Student: The target is heat shock protein HspQ.

Target sequence: MVSTMKTAKFAIGQVVRHRLFPFRGIIFDVDPQFANTDEWYEAIPADVRPRKDQPFYHLLAENAETEYIAYVSEQNLLEDQSGEPVRHPQIKEMFDKKPDGRYAPKRQSRH

Starting minibinder: QIIELDIDEFKMAIADLLNIVQLNSGEKAEKLFKELVAPLKEYADRPEYREILEKMLSAFGLSIDQ

This is the structural model for those sequences.
Amino acid sequence: MVSTMKTAKFAIGQVVRHRLFPFRGIIFDVDPQFANTDEWYEAIPADVRPRKDQPFYHLLAENAETEYIAYVSEQNLLEDQSGEPVRHPQIKEMFDKKPDGRYAPKRQSRH
Amino acid sequence: QIIELDIDEFKMAIADLLNIVQLNSGEKAEKLFKELVAPLKEYADRPEYREILEKMLSAFGLSIDQ
Repeated sequence: MVSTMKTAKFAIGQVVRHRLFPFRGIIFDVDPQFANTDEWYEAIPADVRPRKDQPFYHLLAENAETEYIAYVSEQNLLEDQSGEPVRHPQIKEMFDKKPDGRYAPKRQSRH
Repeated sequence: QIIELDIDEFKMAIADLLNIVQLNSGEKAEKLFKELVAPLKEYADRPEYREILEKMLSAFGLSIDQ
């Protein structure tokens, strides 16, 4: 059963890092399957299109210099074991910091 | 060198880069592209990987050297 797109490895509030790129972040939303447009996906030549049947994660991300928003495939994320806090300005709006150092979502950031 | 991506993982890493660049704008997006494309370019000594990288970037008006 390869196509079950609802089994997510990571959870909202979890700190993750990219296996290749030098950034890490906090997950603030999860799509069970790729949610970019068909137009975006079909712009990629068919012979080099990536798979889209996996969870994708919305991150409040940071690198050494700045903070940004990322949308990243599950296959390229790893648990971040550094213990370092993430310094994205939207964290305080979206999460409560728990006594154990983890982040719990407040309310959905939507209307 | 520590982590070697297979072709499917490499395609997906490029897609991750493209999604990140699309979600950000202006100077931030340009700077992120330069920073994120650098580790991908380390695979470009291999023709299969270079071709994939160039094809996917060019689909969005980007270039490995820009």

Tutor: All structures and binding effects here are predicted from computer models of the interface, not measured.

Student: What does Leu5Asp do to the binder?

Tutor: Predicted binding is essentially unchanged, so the parent sequence stays. This loop leucine rests against target Arg19, while aspartate finds no lasting partner, suggesting that the contact matters little.

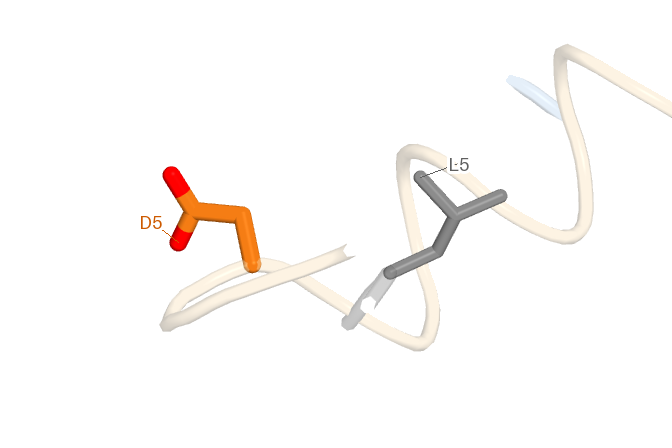
Leu5Asp, with the old side chain gray and the new orange; target residues, otherwise blue, are too distant to appear. Throughout, dashed lines are the polar contacts of just the one model drawn; the text goes by what most predictions agree on, which may be fewer bonds.

Student: And Ala15Phe?

Tutor: It is predicted to strengthen binding greatly. Alanine, in helix 1, reaches only target Pro50, whereas phenylalanine also meets Phe34, Trp40, Tyr41, Ile44 and Phe56. The ring probably fills a hydrophobic pocket that a methyl group leaves mostly empty. This variant becomes the parent sequence.

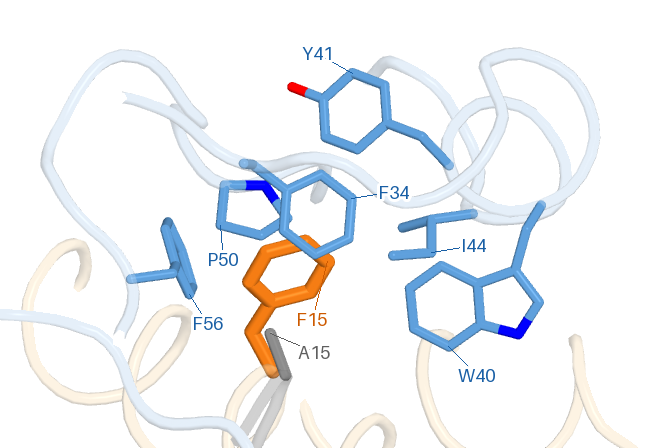
Ala15Phe amid target Phe34, Trp40, Tyr41, Ile44, Pro50 and Phe56.

Student: What about Ile3Asp?

Tutor: Predicted binding is reduced, so Ile3 stays. This loop isoleucine lies against target Leu20. Aspartate loses that contact, plausibly because a short, charged side chain suits a greasy surface poorly.

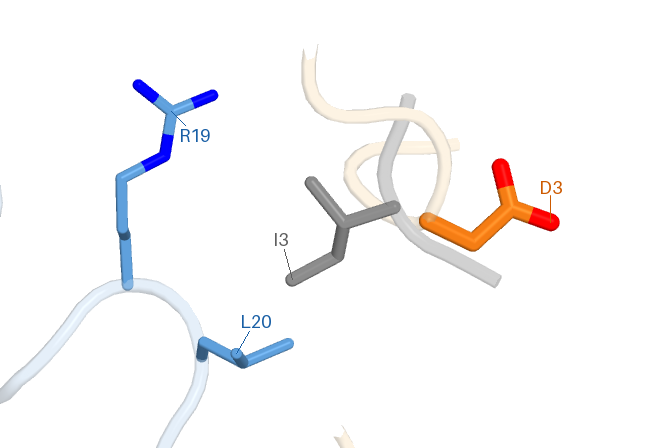
Ile3Asp near target Arg19 and Leu20.

Student: Met12Gln?

Tutor: Predicted binding is about the same, and Met12 remains. Both side chains reach from helix 1 to target Arg51, Ser73 and Gln75. Glutamine adds hydrogen bonds to Ser73 and the Arg51 backbone, but these may only repay the cost of shedding water.

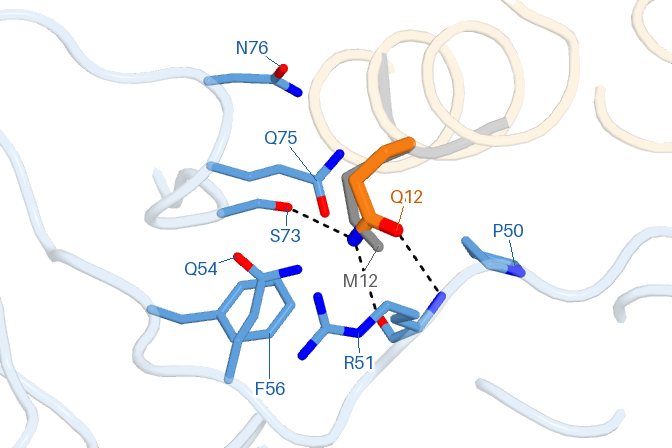
Met12Gln beside target Arg51, Ser73 and Gln75.

Student: How does Glu4Trp + Asp16Asn fare?

Tutor: It is predicted to bind far worse and is dropped. Loop residue Glu4 only grazes target Arg19, and tryptophan has no stable contact. In helix 1, Asn16 keeps aspartate's hydrogen bonds to target His18, Ser73 and Asn76 but loses the one to the Ser73 backbone. Losing that bond and the charge is a likely cause, though the pair doesn't isolate it.

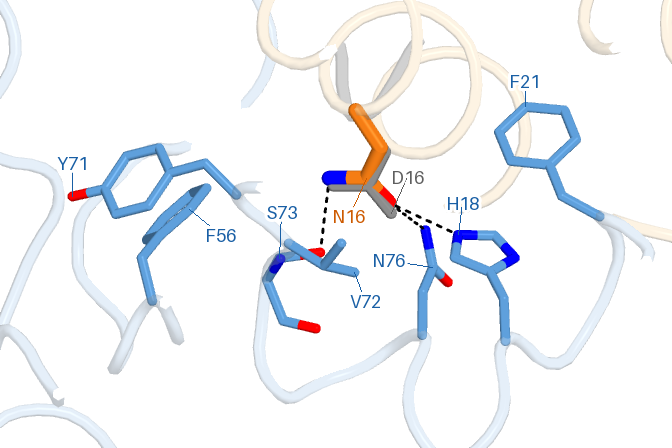
Asp16Asn with target His18, Val72, Ser73 and Asn76.

Student: And Phe15Tyr + Glu35Asp?

Tutor: The pair is predicted to weaken binding, so neither is kept. Tyr15 touches the same pocket residues but brings a polar hydroxyl. In helix 2, Asp35 loses glutamate's contact with target Pro22 and hydrogen bond to Asn63, and sits near the target's similarly charged Glu65. Either mutation could be responsible.

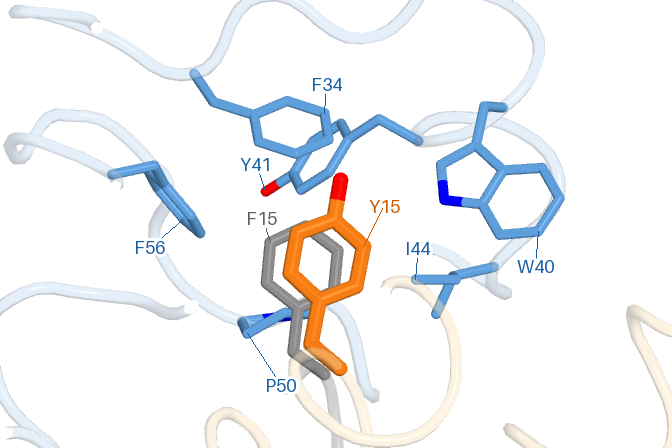
Phe15Tyr among target Phe34, Trp40, Tyr41 and Phe56.

Student: What happens with Leu36Met + Pro39Val?

Tutor: Predicted binding is improved, and both mutations enter the parent sequence. In helix 2, Met36 keeps leucine's contact with target Phe21 but loses Phe23, while Val39, like proline, touches target Leu20 and Phe21. These contacts don't explain the gain. Replacing proline might steady the helix, but neither mutation can be credited alone.

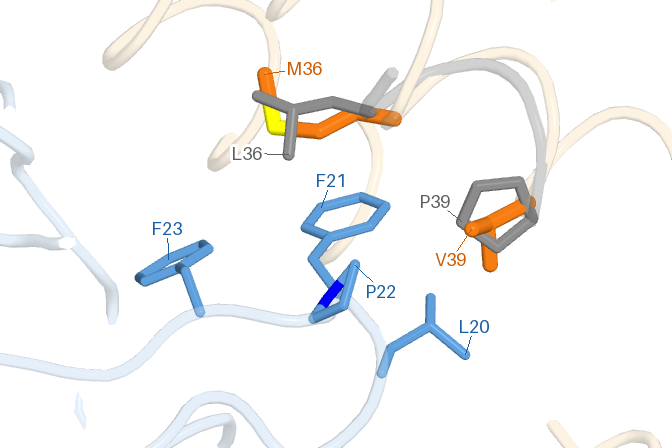
Leu36Met + Pro39Val beside target Leu20, Phe21, Pro22 and Phe23.

Student: Asp16Leu?

Tutor: Predicted binding is sharply reduced, so Asp16 stays. Leucine lies against target His18, Phe21, Phe23 and Val72, but the hydrogen bonds to His18, Ser73 and Asn76 vanish. Nonpolar contact apparently cannot replace that network.

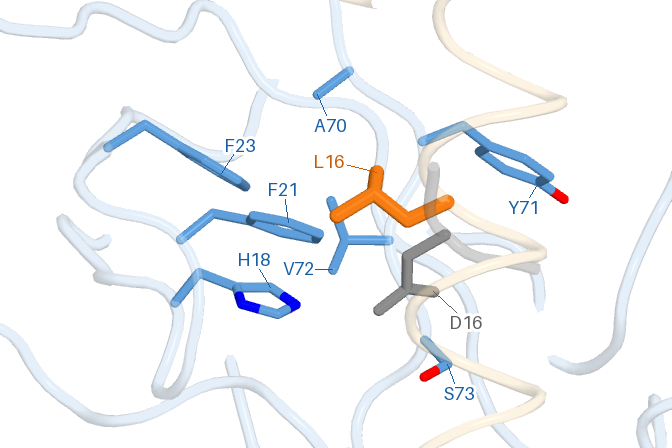
Asp16Leu with target His18, Phe21, Phe23 and Val72.

Student: What about the reversal, Phe15Ala?

Tutor: It is predicted to bind worse, and Phe15 is retained. Alanine again reaches only target Pro50, supporting the idea that this pocket needs filling.

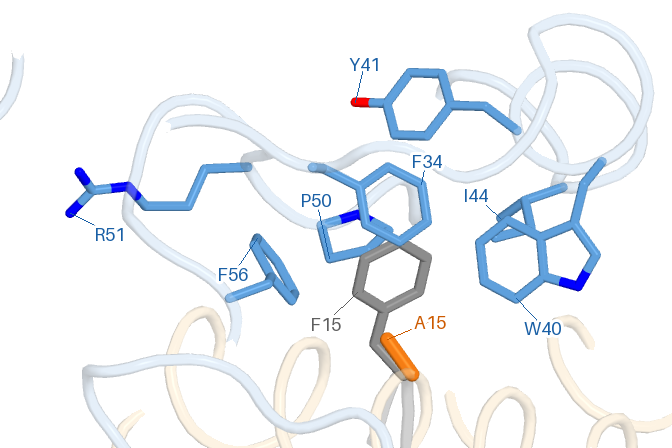
Phe15Ala amid target Phe34, Trp40, Pro50 and Phe56.

Student: And Met56Tyr?

Tutor: This is predicted to weaken binding, so Met56 stays. Both residues reach from helix 3 to target Ile44, Val48 and Pro50, leaving no clear explanation in the contacts. Flexible methionine may fit this surface better than a rigid ring.

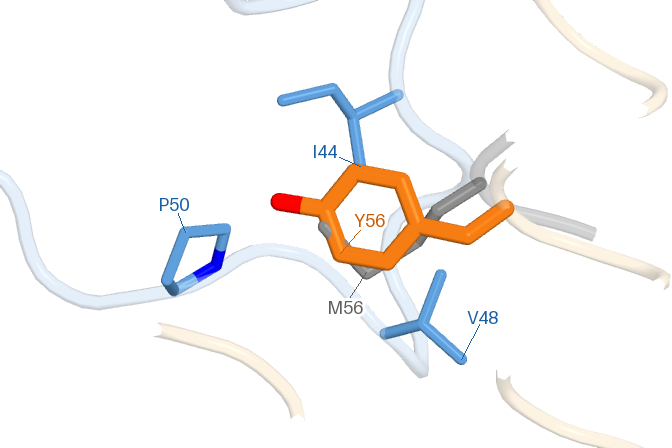
Met56Tyr against target Ile44, Val48 and Pro50.

Student: Ile52Val?

Tutor: Predicted binding hardly changes, and the parent sequence stands. Isoleucine in helix 3 rests on target Val48, which the shorter valine only brushes, so close contact here seems dispensable.

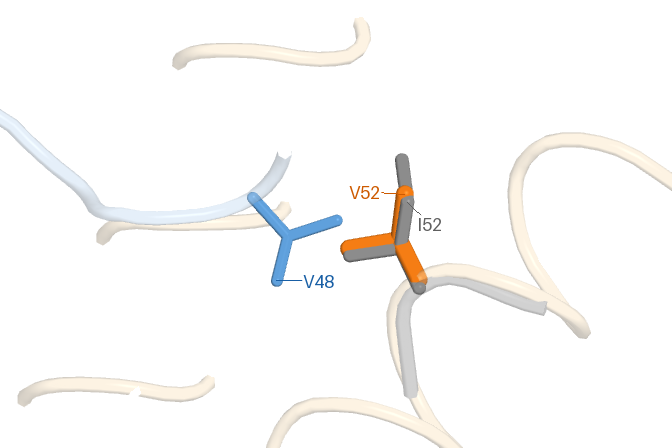
Ile52Val near target Val48.

Student: How about Ile52Leu?

Tutor: Again predicted binding is about the same, and Ile52 remains. Leucine preserves the contact with target Val48, suggesting tolerance for different branching.

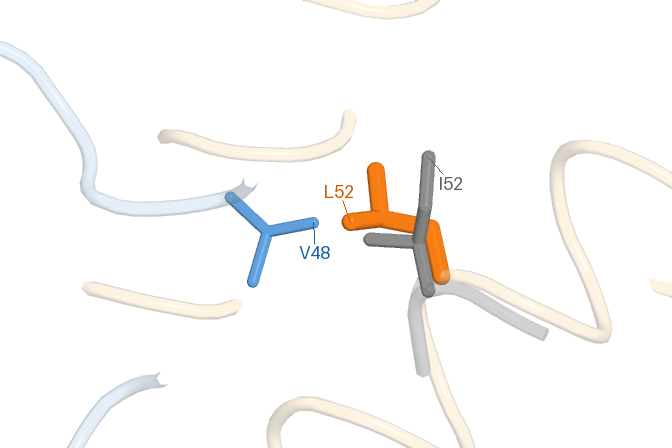
Ile52Leu near target Val48.

Student: What does Phe15Leu do?

Tutor: It leaves predicted binding roughly unchanged, so Phe15 stays. Leucine loses target Tyr41 and Ile44 but still meets Phe34, Trp40, Pro50 and Phe56. Hydrophobic bulk seems to matter more than aromaticity.

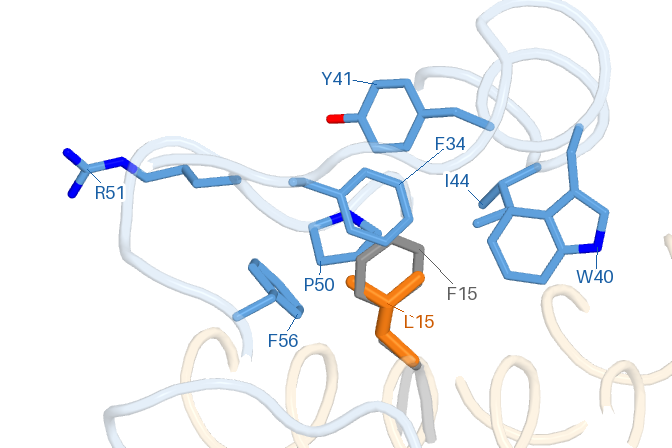
Phe15Leu among target Phe34, Trp40, Pro50 and Phe56.

Student: And Leu5Ala + Asp16Glu?

Tutor: This variant is predicted to bind much worse and is discarded. Ala5 still touches target Leu20, and Glu16 keeps aspartate's hydrogen-bond partners. Nearby, binder Gln22 loses its hydrogen bond to target Asn36, and binder Leu23 leaves target Tyr71. The longer glutamate may displace helix 1, though a contribution from Leu5Ala can't be excluded.

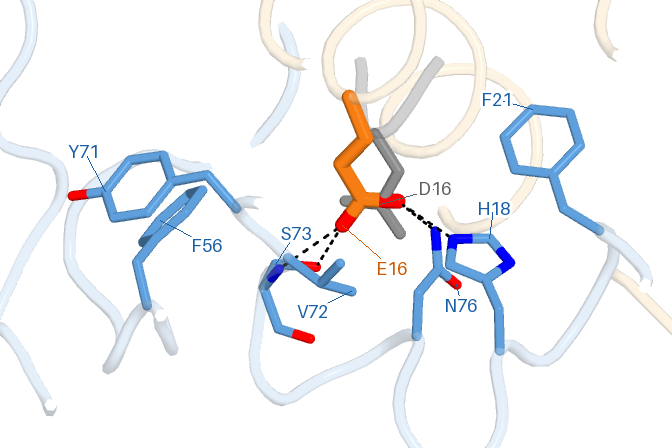
Asp16Glu with target His18, Val72, Ser73 and Asn76.

Student: Asp16Ile?

Tutor: It is predicted to weaken binding greatly, so Asp16 is retained. Isoleucine touches target Phe21 and Val72 but, like leucine, has no polar side-chain group, probably leaving aspartate's former partners unsatisfied.

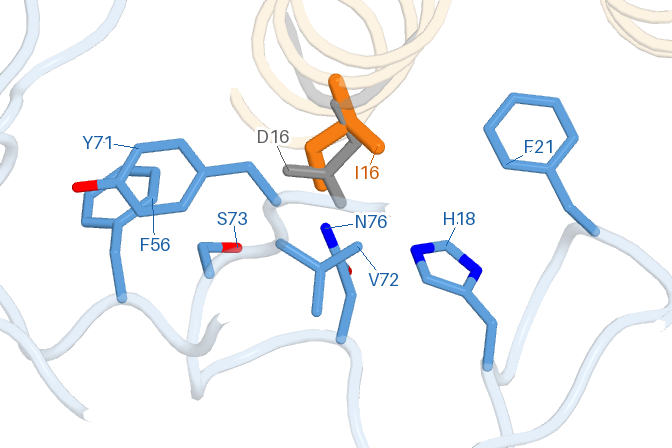
Asp16Ile with target His18, Phe21, Val72 and Ser73.

Student: What about Leu40Phe?

Tutor: Predicted binding is reduced, and Leu40 stays. Either residue contacts target Phe21 from helix 2, but with phenylalanine, binder Val39 loses target Leu20. The larger ring may disturb its neighbors' fit.

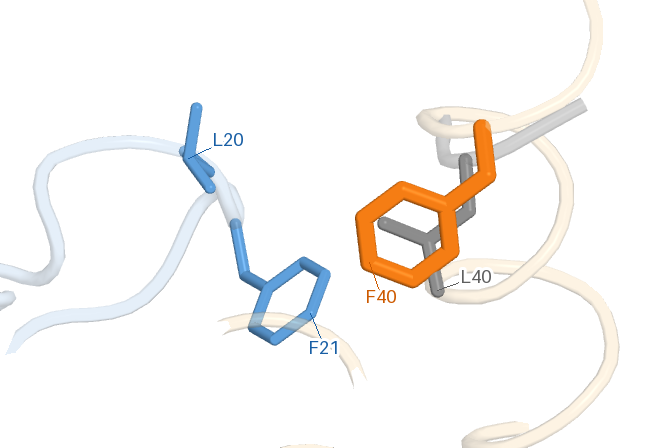
Leu40Phe beside target Leu20 and Phe21.

Student: And Leu32Tyr?

Tutor: The variant is predicted to bind worse and isn't kept. Tyrosine preserves this helix 2 position's contact with target Tyr68, adding Thr66 and a hydrogen bond to the Glu67 backbone. Those changes don't account for the decline; extra contacts need not mean a better fit.

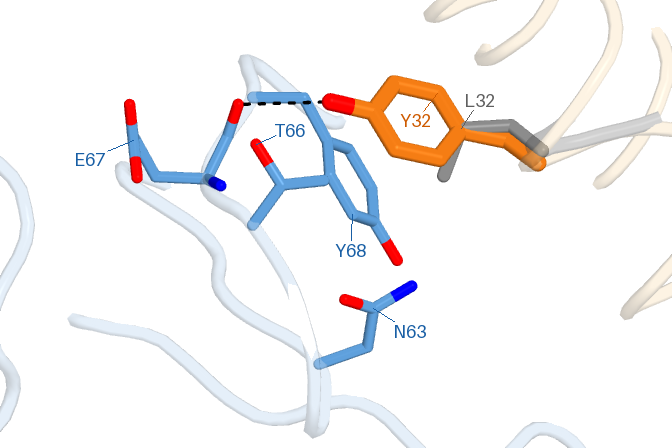
Leu32Tyr near target Asn63, Thr66, Glu67 and Tyr68.

Student: How does Phe15Leu + Met36Gly fare?

Tutor: Predicted binding is reduced, so the parent sequence stands. Leu15 makes the same pocket contacts as it does alone, where it is tolerated, which points to Met36Gly. Glycine gives up most of methionine's contact with target Phe21 and may also loosen helix 2.

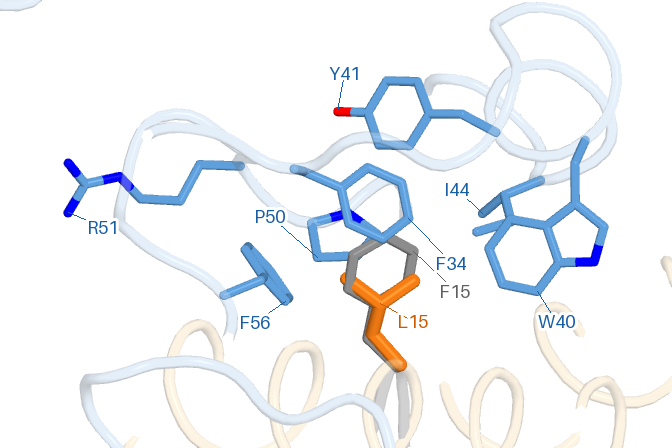
Phe15Leu amid target Phe34, Trp40, Pro50 and Phe56.

Student: Lys55Val?

Tutor: Predicted binding is essentially unchanged, and Lys55 remains. This helix 3 lysine forms a salt bridge with target Asp47 and touches Val48, whereas valine meets target Pro45. The salt bridge may be worth little, or the new contact may compensate.

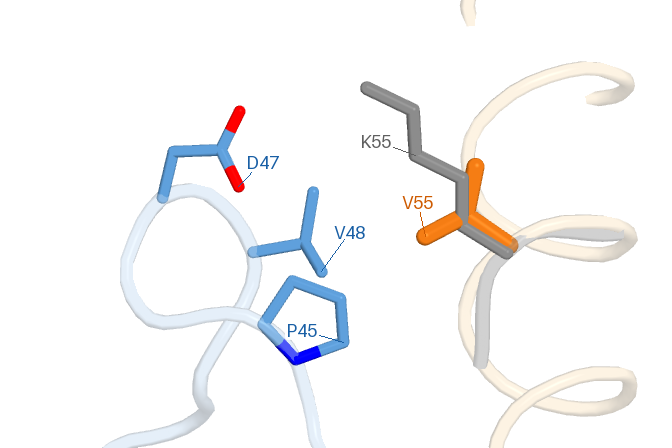
Lys55Val near target Pro45, Asp47 and Val48.

Student: Which design is best overall?

Tutor: The one carrying Ala15Phe + Leu36Met + Pro39Val. It is predicted to bind far better than the start, with a confidently modelled interface.

Its sequence: QIIELDIDEFKMAIFDLLNIVQLNSGEKAEKLFKEMVAVLKEYADRPEYREILEKMLSAFGLSIDQ

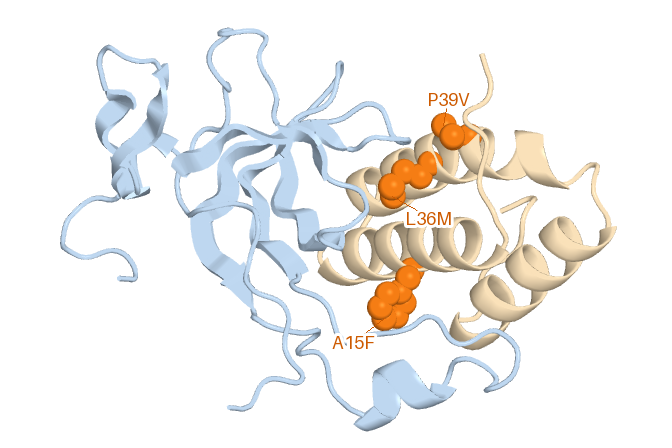
The final complex, with the target pale blue, the binder pale orange and the mutated side chains as orange spheres.

Student: So what does HspQ want from a binder?

Tutor: The predictions favor neighboring anchors on helix 1. Position 15 needs hydrophobic bulk, phenylalanine or leucine, in the pocket lined by target Phe34, Trp40, Pro50 and Phe56. Position 16 favors aspartate, bonded to target His18, Ser73 and Asn76. Avoid leucine and isoleucine there; even asparagine and glutamate are suspect, although each appears only alongside another mutation.

On helix 2, the predictions favor Met36 with Val39 against the target's Leu20 and Phe21 patch, and in the opening loop they prefer isoleucine to aspartate at position 3. They disfavor the aromatic replacements at binder positions 32, 40 and 56, and probably glycine at 36. Positions 5, 12, 52 and 55 look more forgiving, tolerating the single mutations tried there.